The target is the CpXC protein from Actinomycetes: MSGGAEKDGDRFRDPLVRVYQFTDSVLVRCPVCDGCAVVLRHPASPEYPPRFPELSGVRRRLRCRACGFFNDESPSVAVMGGPIDPFFRLPLWLQANCRGYTLWAYNVHHLDLLESYIAARLRERRAMPGSMSMLARLPVWMKSAKNRDEVLRVISRMRATLPRS

The starting design is a 90-residue minibinder: MRRLTRRERRLLRRLARLLVREYGASARGAALVARAVADGAAVELDEDFFRGYSSDRIIRFDFAPVDLSEYEDPEQLLFAAFFFSRQRRR

Predicted starting complex, target first:
Amino acid sequence: MSGGAEKDGDRFRDPLVRVYQFTDSVLVRCPVCDGCAVVLRHPASPEYPPRFPELSGVRRRLRCRACGFFNDESPSVAVMGGPIDPFFRLPLWLQANCRGYTLWAYNVHHLDLLESYIAARLRERRAMPGSMSMLARLPVWMKSAKNRDEVLRVISRMRATLPRS
Amino acid sequence: MRRLTRRERRLLRRLARLLVREYGASARGAALVARAVADGAAVELDEDFFRGYSSDRIIRFDFAPVDLSEYEDPEQLLFAAFFFSRQRRR
Repeated sequence: MSGGAEKDGDRFRDPLVRVYQFTDSVLVRCPVCDGCAVVLRHPASPEYPPRFPELSGVRRRLRCRACGFFNDESPSVAVMGGPIDPFFRLPLWLQANCRGYTLWAYNVHHLDLLESYIAARLRERRAMPGSMSMLARLPVWMKSAKNRDEVLRVISRMRATLPRS
Repeated sequence: MRRLTRRERRLLRRLARLLVREYGASARGAALVARAVADGAAVELDEDFFRGYSSDRIIRFDFAPVDLSEYEDPEQLLFAAFFFSRQRRR
């Protein structure tokens, strides 16, 4: 029942509904050279189902631009949840320890969304003192401003590991 | 499988409804996922639970163990179980 748009000009959308959208491009550690490789939708993919298109029926391709490693044979079982990629089960490129948890992201877009989500909660707290709804979407351990700031610092460090274009 | 409190059961029912509404899960698939989240267990789902796009594709969810008493709503729970991976449980 939240009908109004947020006033901060940050038009945050429902990030949890779209978790499968983050699997179009997954950054992984190359099994050959240990550099940053990418798992992509196979270009010959025949269909794009409207609800879970990236998880079912879509072949994946692994490509490492640093060493040329290449694999088009994705398994038939996708495993959601990190810190491994769903398709080739390689370690994710974007991962770091944060307060006894492993924070991970499939790609830069996923990382940006996490950052925006956490940062938006910080802004909501400042704008509406005493409102519990500002923190309702974060795990309890992240209700502390100190813990949220630490997560944001970890995200910044993860972003710094990305290869230059 | 441990016993769930009334509060925990309500939270998991709300998570199942979120999965149906926002992820396109069948009611049966959503219930299986919600139970896997509660148990910190893996669940394998086929096309019959989500949309039927491919009969030879299975989606497995590996959820981090979470303490249900620490979460107020299903979005918090899903966020914790999905975006943060396994920690050393006491």

The site on the target includes a strand from Tyr101 to Trp104, a loop from Val77 to Pro83, and nonpolar residues such as Phe52, Leu114, Leu138 and Pro139. All structures and binding outcomes described here are computed, and none comes from an experiment. Each variant makes swaps in the binder and is compared with the baseline, the best design up to that point.

## Variant 1

Tyr23Gln/Ile59Val gives a predicted loss. The swaps remove an aromatic ring from the binder's first helix and shorten a side chain in its second strand. Neither this variant nor the starting design docks reliably, so contacts cannot explain the result.

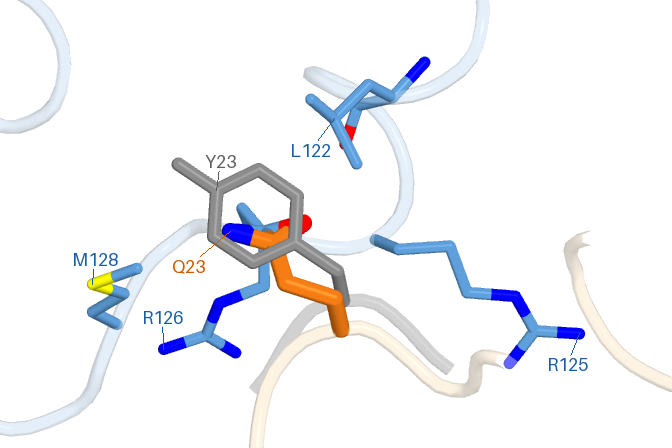
Tyr23Gln near target Leu122, Arg125, Arg126 and Met128, with the old binder superposed on the new pose (old side chain gray, new orange, target blue). In every panel, a dashed line is a polar contact in that particular model; the text follows the consensus of the predictions, so the two can differ.

## Variant 2

Gln76Leu/Ser85Tyr is predicted to weaken binding. The third helix loses an amide, and the following loop gains a bulky ring. The binding mode remains uncertain, and the two effects cannot be separated.

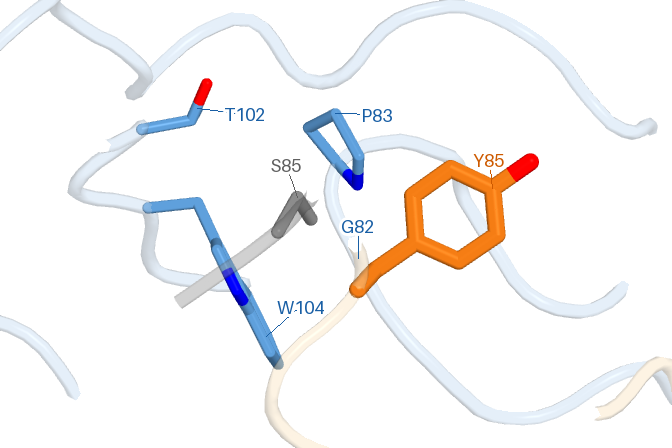
Ser85Tyr with target Gly82, Pro83, Thr102 and Trp104.

## Variant 3

Arg51Ser is disfavored by the calculation. A long, positive loop side chain becomes small and neutral, but there is no dependable complex in which to trace the consequences.

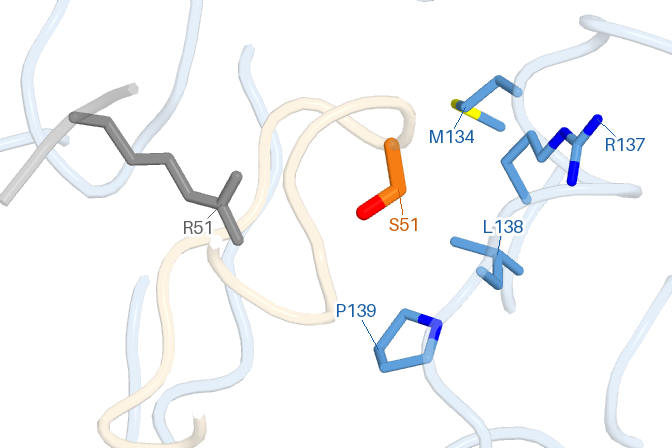
Arg51Ser near target Met134, Arg137, Leu138 and Pro139, with the old binder superposed on the new pose.

## Variant 4

With Arg60Glu, predicted binding is weaker. The swap reverses a charge in the second strand, and the binder's placement stays unresolved.

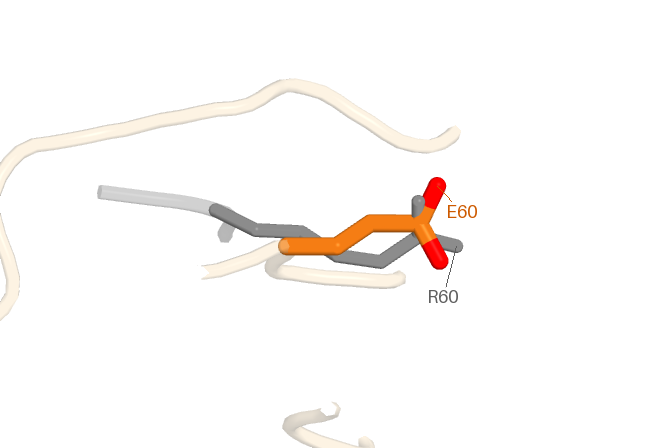
Arg60Glu, with the old binder superposed on the new pose and no target residue close enough to draw.

## Variant 5

Asp73Ala brings a predicted loss. It removes a carboxylate from the loop before the third helix, and no interface partner can be assigned to either side chain.

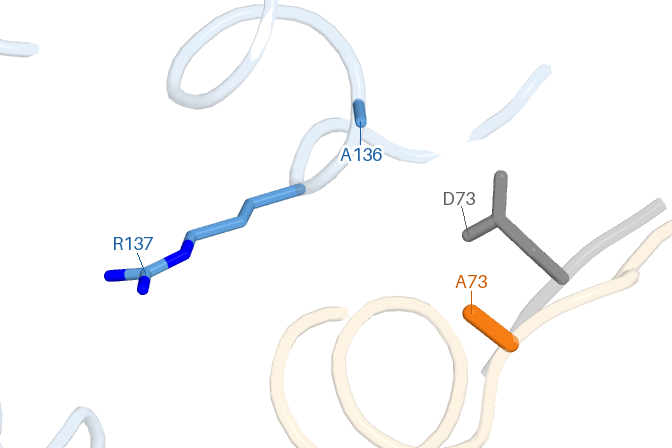
Asp73Ala with target Ala136 and Arg137.

## Variant 6

The calculation disfavors Glu72Arg. This charge reversal in the same loop also leaves the binder without a settled position, and the starting design remains the baseline.

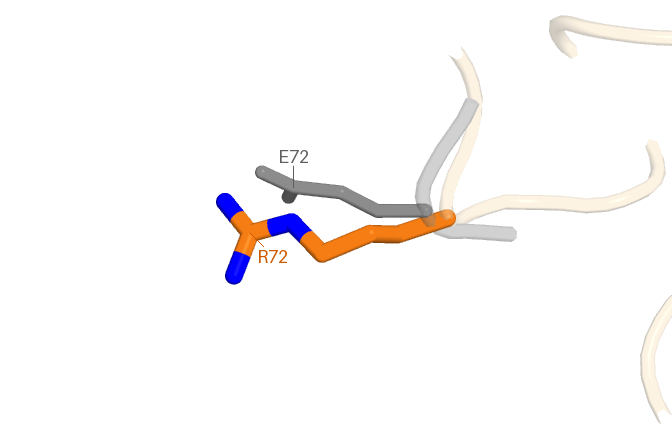
Glu72Arg, with the old binder overlaid on the new pose and no target residue in drawing range.

## Variant 7

Ala81Leu is predicted to strengthen binding and is carried forward. The binder now adopts a well-defined position on the target, yet Leu81, in the third helix, only grazes target Trp104. So little contact is unlikely to explain the gain alone. The larger nonpolar side chain may instead steady the helix and help present its neighbors to the target.

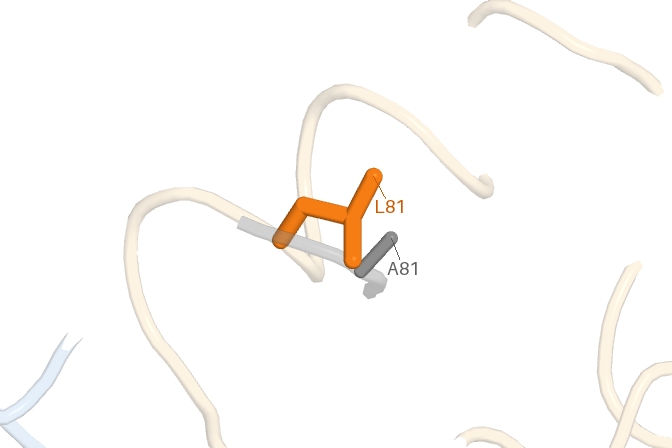
Ala81Leu, with no target residue close enough to draw.

## Variant 8

Ile59Leu gives a predicted loss against the new baseline. In the second strand, Ile59 rests against target Phe52 and Met80, whereas the leucine variant cannot be placed reliably. The two side chains match in size and are similarly nonpolar, so shape probably matters: isoleucine branches next to the backbone, which suits a strand and may fit this patch better.

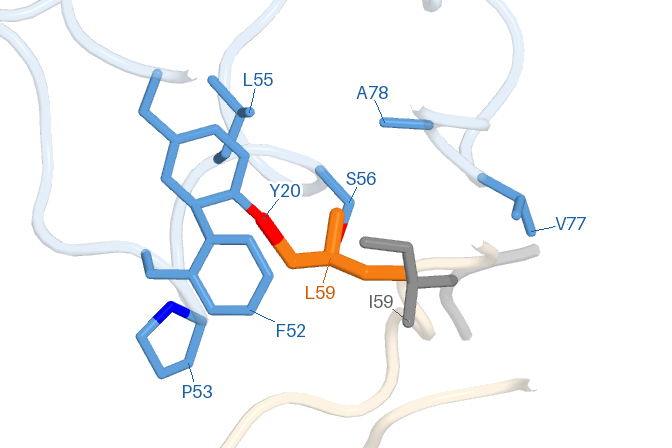
Ile59Leu with target residues including Phe52, Pro53, Leu55 and Val77.

## Variant 9

Phe61Thr/Glu75Leu causes a large predicted loss. In the baseline, strand residue Phe61 shares target Phe52 and Met80 with binder Ile59, while Glu75 in the third helix has no persistent partner. The variant has no clear binding mode. Removing the ring from a nonpolar cluster is the likelier cause, although neither swap is tested alone.

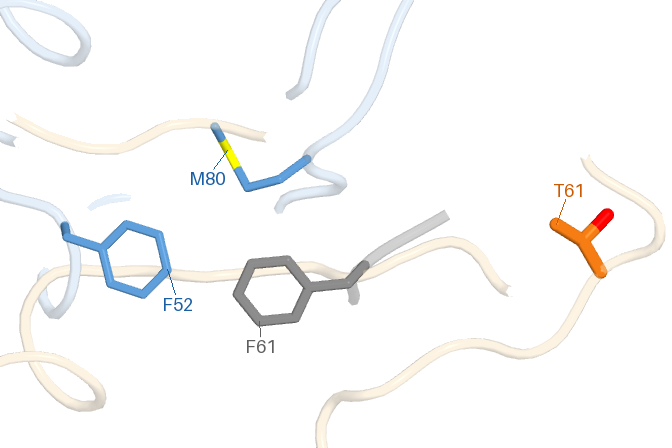
Phe61Thr with target Phe52 and Met80, the variant superposed on the earlier design's pose.

## Variant 10

Arg60Glu, now on the Leu81 baseline, makes predicted binding much weaker. Arg60 forms main-chain hydrogen bonds with the backbone of target Ala78 and Met80 and lies against target Val79. With glutamate, the docking becomes uncertain. Glutamate could in principle make the same backbone bonds, which suggests that arginine's length or charge helps hold the strand in place.

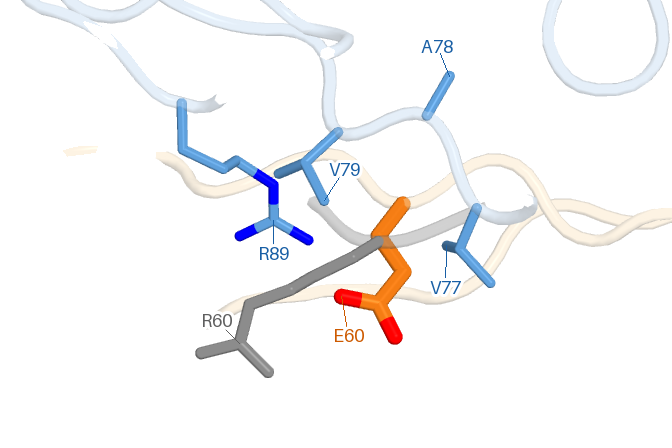
Arg60Glu with target Val77, Ala78, Val79 and Arg89.

## Variant 11

The modelled interface deteriorates with Arg57Asp. Loop residue Arg57 only brushes target Ser56 and Gly57, whereas aspartate sits against the former and hydrogen-bonds to the backbone of the latter. Binder Ile59 also gains target Leu55, but binder Phe61 and Phe63 lose target Phe52 and Gly81, respectively. The closer local fit may come at the expense of more useful aromatic packing.

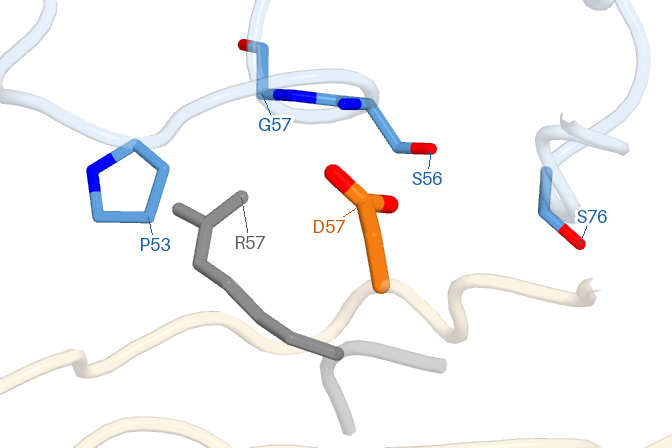
Arg57Asp with target Pro53, Ser56, Gly57 and Ser76.

## Variant 12

Phe79Ser is predicted to weaken binding severely. From the third helix, Phe79 nestles among target Leu114, Tyr117, Leu138 and Pro139. Serine is too small and polar to fill that space, and the variant loses its defined position. This single swap points to the ring as a hydrophobic anchor.

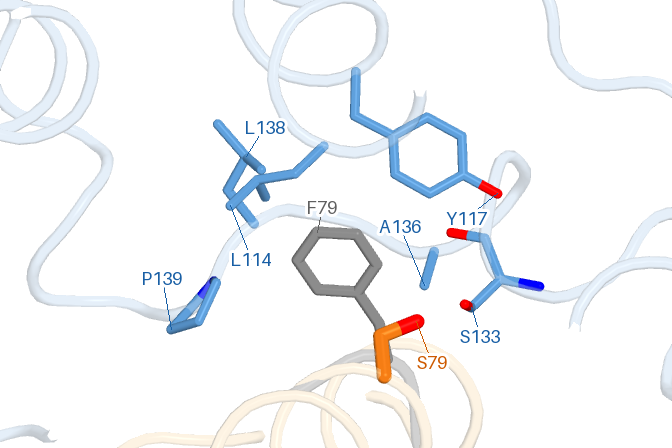
Phe79Ser with target residues including Leu114, Tyr117, Leu138 and Pro139, the variant superposed on the earlier design's pose.

## Variant 13

Glu47Arg/Gln87Pro yields a predicted gain, and both loop swaps enter the baseline. Position 47 has no lasting target contact before or after. Gln87 hydrogen-bonds to target Asn97, pairs backbones with target Gly100, and lies against that glycine and target Tyr101. Proline, which lacks a backbone NH, keeps only a light touch on the glycine.

Elsewhere, binder Leu18 meets target Val17, and binder Glu22 gains a salt bridge to target Arg18 and a backbone hydrogen bond to target Tyr20. Binder Tyr23 loses target Leu16, and binder Phe83 loses target His110 and Leu113. The benefit may lie in this redistribution or in a stiffer tail, and neither swap can be credited alone.

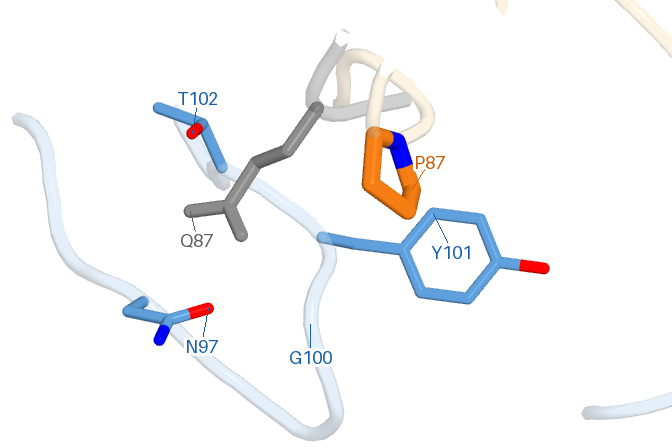
Gln87Pro with target Asn97, Gly100, Tyr101 and Thr102.

## Variant 14

Arg60Glu on this baseline is strongly disfavored by the calculation. Arginine's backbone bonds to target Ala78 and Met80 and its contact with target Val79 again give way to an unresolved complex. The swap thus loses in three backgrounds, most heavily in those with a defined interface.

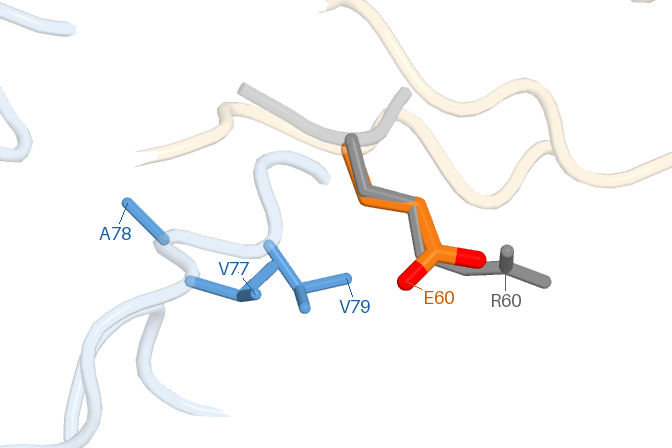
Arg60Glu with target Val77, Ala78 and Val79.

## Variant 15

Arg57Trp produces a large predicted loss. Arginine skims target Pro53 and Glu54, while tryptophan presses against both and target Gly57. Binder Glu72 gains target Val140, and binder Phe83 recovers target His110 and Leu113. However, binder Leu18 and Glu22 leave target Val17, and the salt bridge to target Arg18 breaks.

Both replacements at position 57 therefore add local contact yet fare worse. Both also remove a positive charge near target Glu54, a possible explanation, although no salt bridge to it is seen.

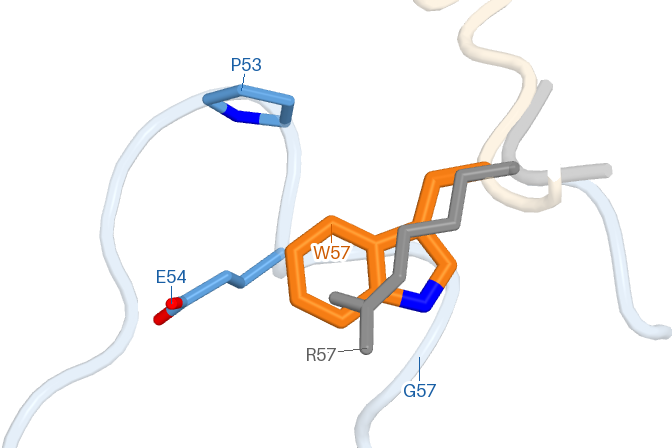
Arg57Trp with target Pro53, Glu54 and Gly57.

## Variant 16

Predicted binding is weaker with Ala42Ser. Neither side chain at this loop position engages the target consistently. Binder Tyr23 gains target Asp14, Leu16 and Val17, while binder Leu18 and Glu22 lose that valine and the bridge to target Arg18 opens. The effect appears indirect, and these exchanges do not clearly explain it.

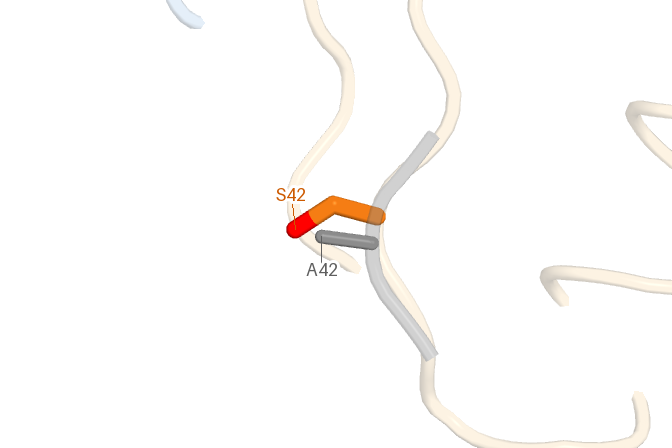
Ala42Ser, with no target residue in drawing range.

## Variant 17

With Ala64Gly the modelled interface improves, and the swap is kept. This loop position follows the second strand and makes no sustained target contact in either form. Binder Tyr23 gains a hydrogen bond to the backbone of target Leu16 and contact with target Val17, and binder Glu72 reaches target Val140. Glycine's flexibility may let the neighboring segments settle better.

Meanwhile, binder Leu18 loses target Val17, and binder Glu22 loses its bonds to target Arg18 and Tyr20. The salt bridge is thus dispensable here, and its loss alone is unlikely to explain the two preceding results.

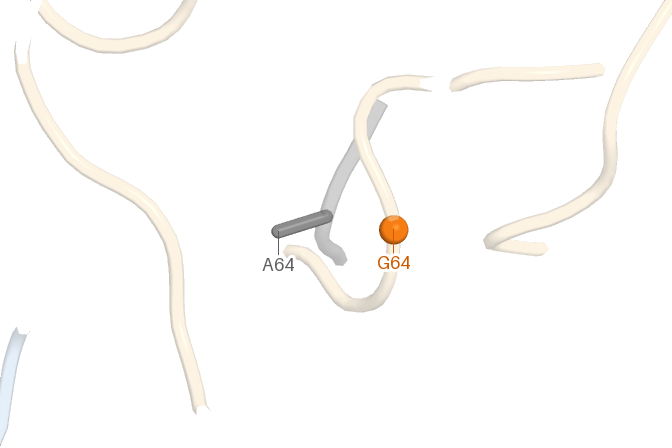
Ala64Gly, with no target residue close enough to draw.

## The resulting design

The best design carries Glu47Arg/Ala64Gly/Ala81Leu/Gln87Pro: MRRLTRRERRLLRRLARLLVREYGASARGAALVARAVADGAAVELDRDFFRGYSSDRIIRFDFGPVDLSEYEDPEQLLFALFFFSRPRRR

Its predicted binding is much stronger than that of the starting design, and its interface is modelled with confidence. None of the retained swaps makes substantial target contact, so they probably act by positioning residues already present.

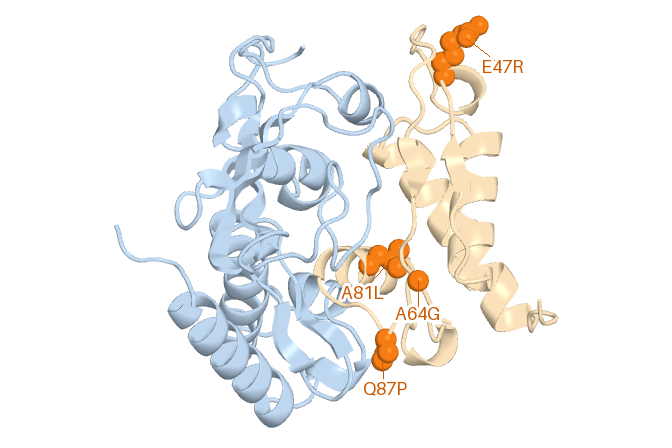
The whole final complex, with the target pale blue, the binder pale orange and side chains that differ from the start as orange spheres.

## What the target favors

The predictions favor a binder that covers two nonpolar patches. One takes a large aromatic side chain at binder position 79, against target Leu16, Leu114, Tyr117, Leu138 and Pro139. Binder Phe82, Phe83 and Phe84 extend this surface, although none is varied. The other patch, around target Phe52 and Met80, favors isoleucine at binder position 59 and probably an aromatic ring at 61.

Backbone hydrogen bonds align these regions in the model. Binder Arg60 and Asp62 pair with the target's Ala78 to Met80 segment, and binder Phe83 and Ser85 pair with target Trp104 and Thr102, respectively. Arginine is preferred over the replacements tried at binder positions 57 and 60. In supporting roles, the calculation favors binder Leu81, Gly64 and the Arg47/Pro87 combination.

The predictions argue against small polar side chains at the hydrophobic anchors, acidic residues at binder positions 57 and 60, and tryptophan at 57. Extra contact at one position is best judged together with what shifts across the rest of the interface.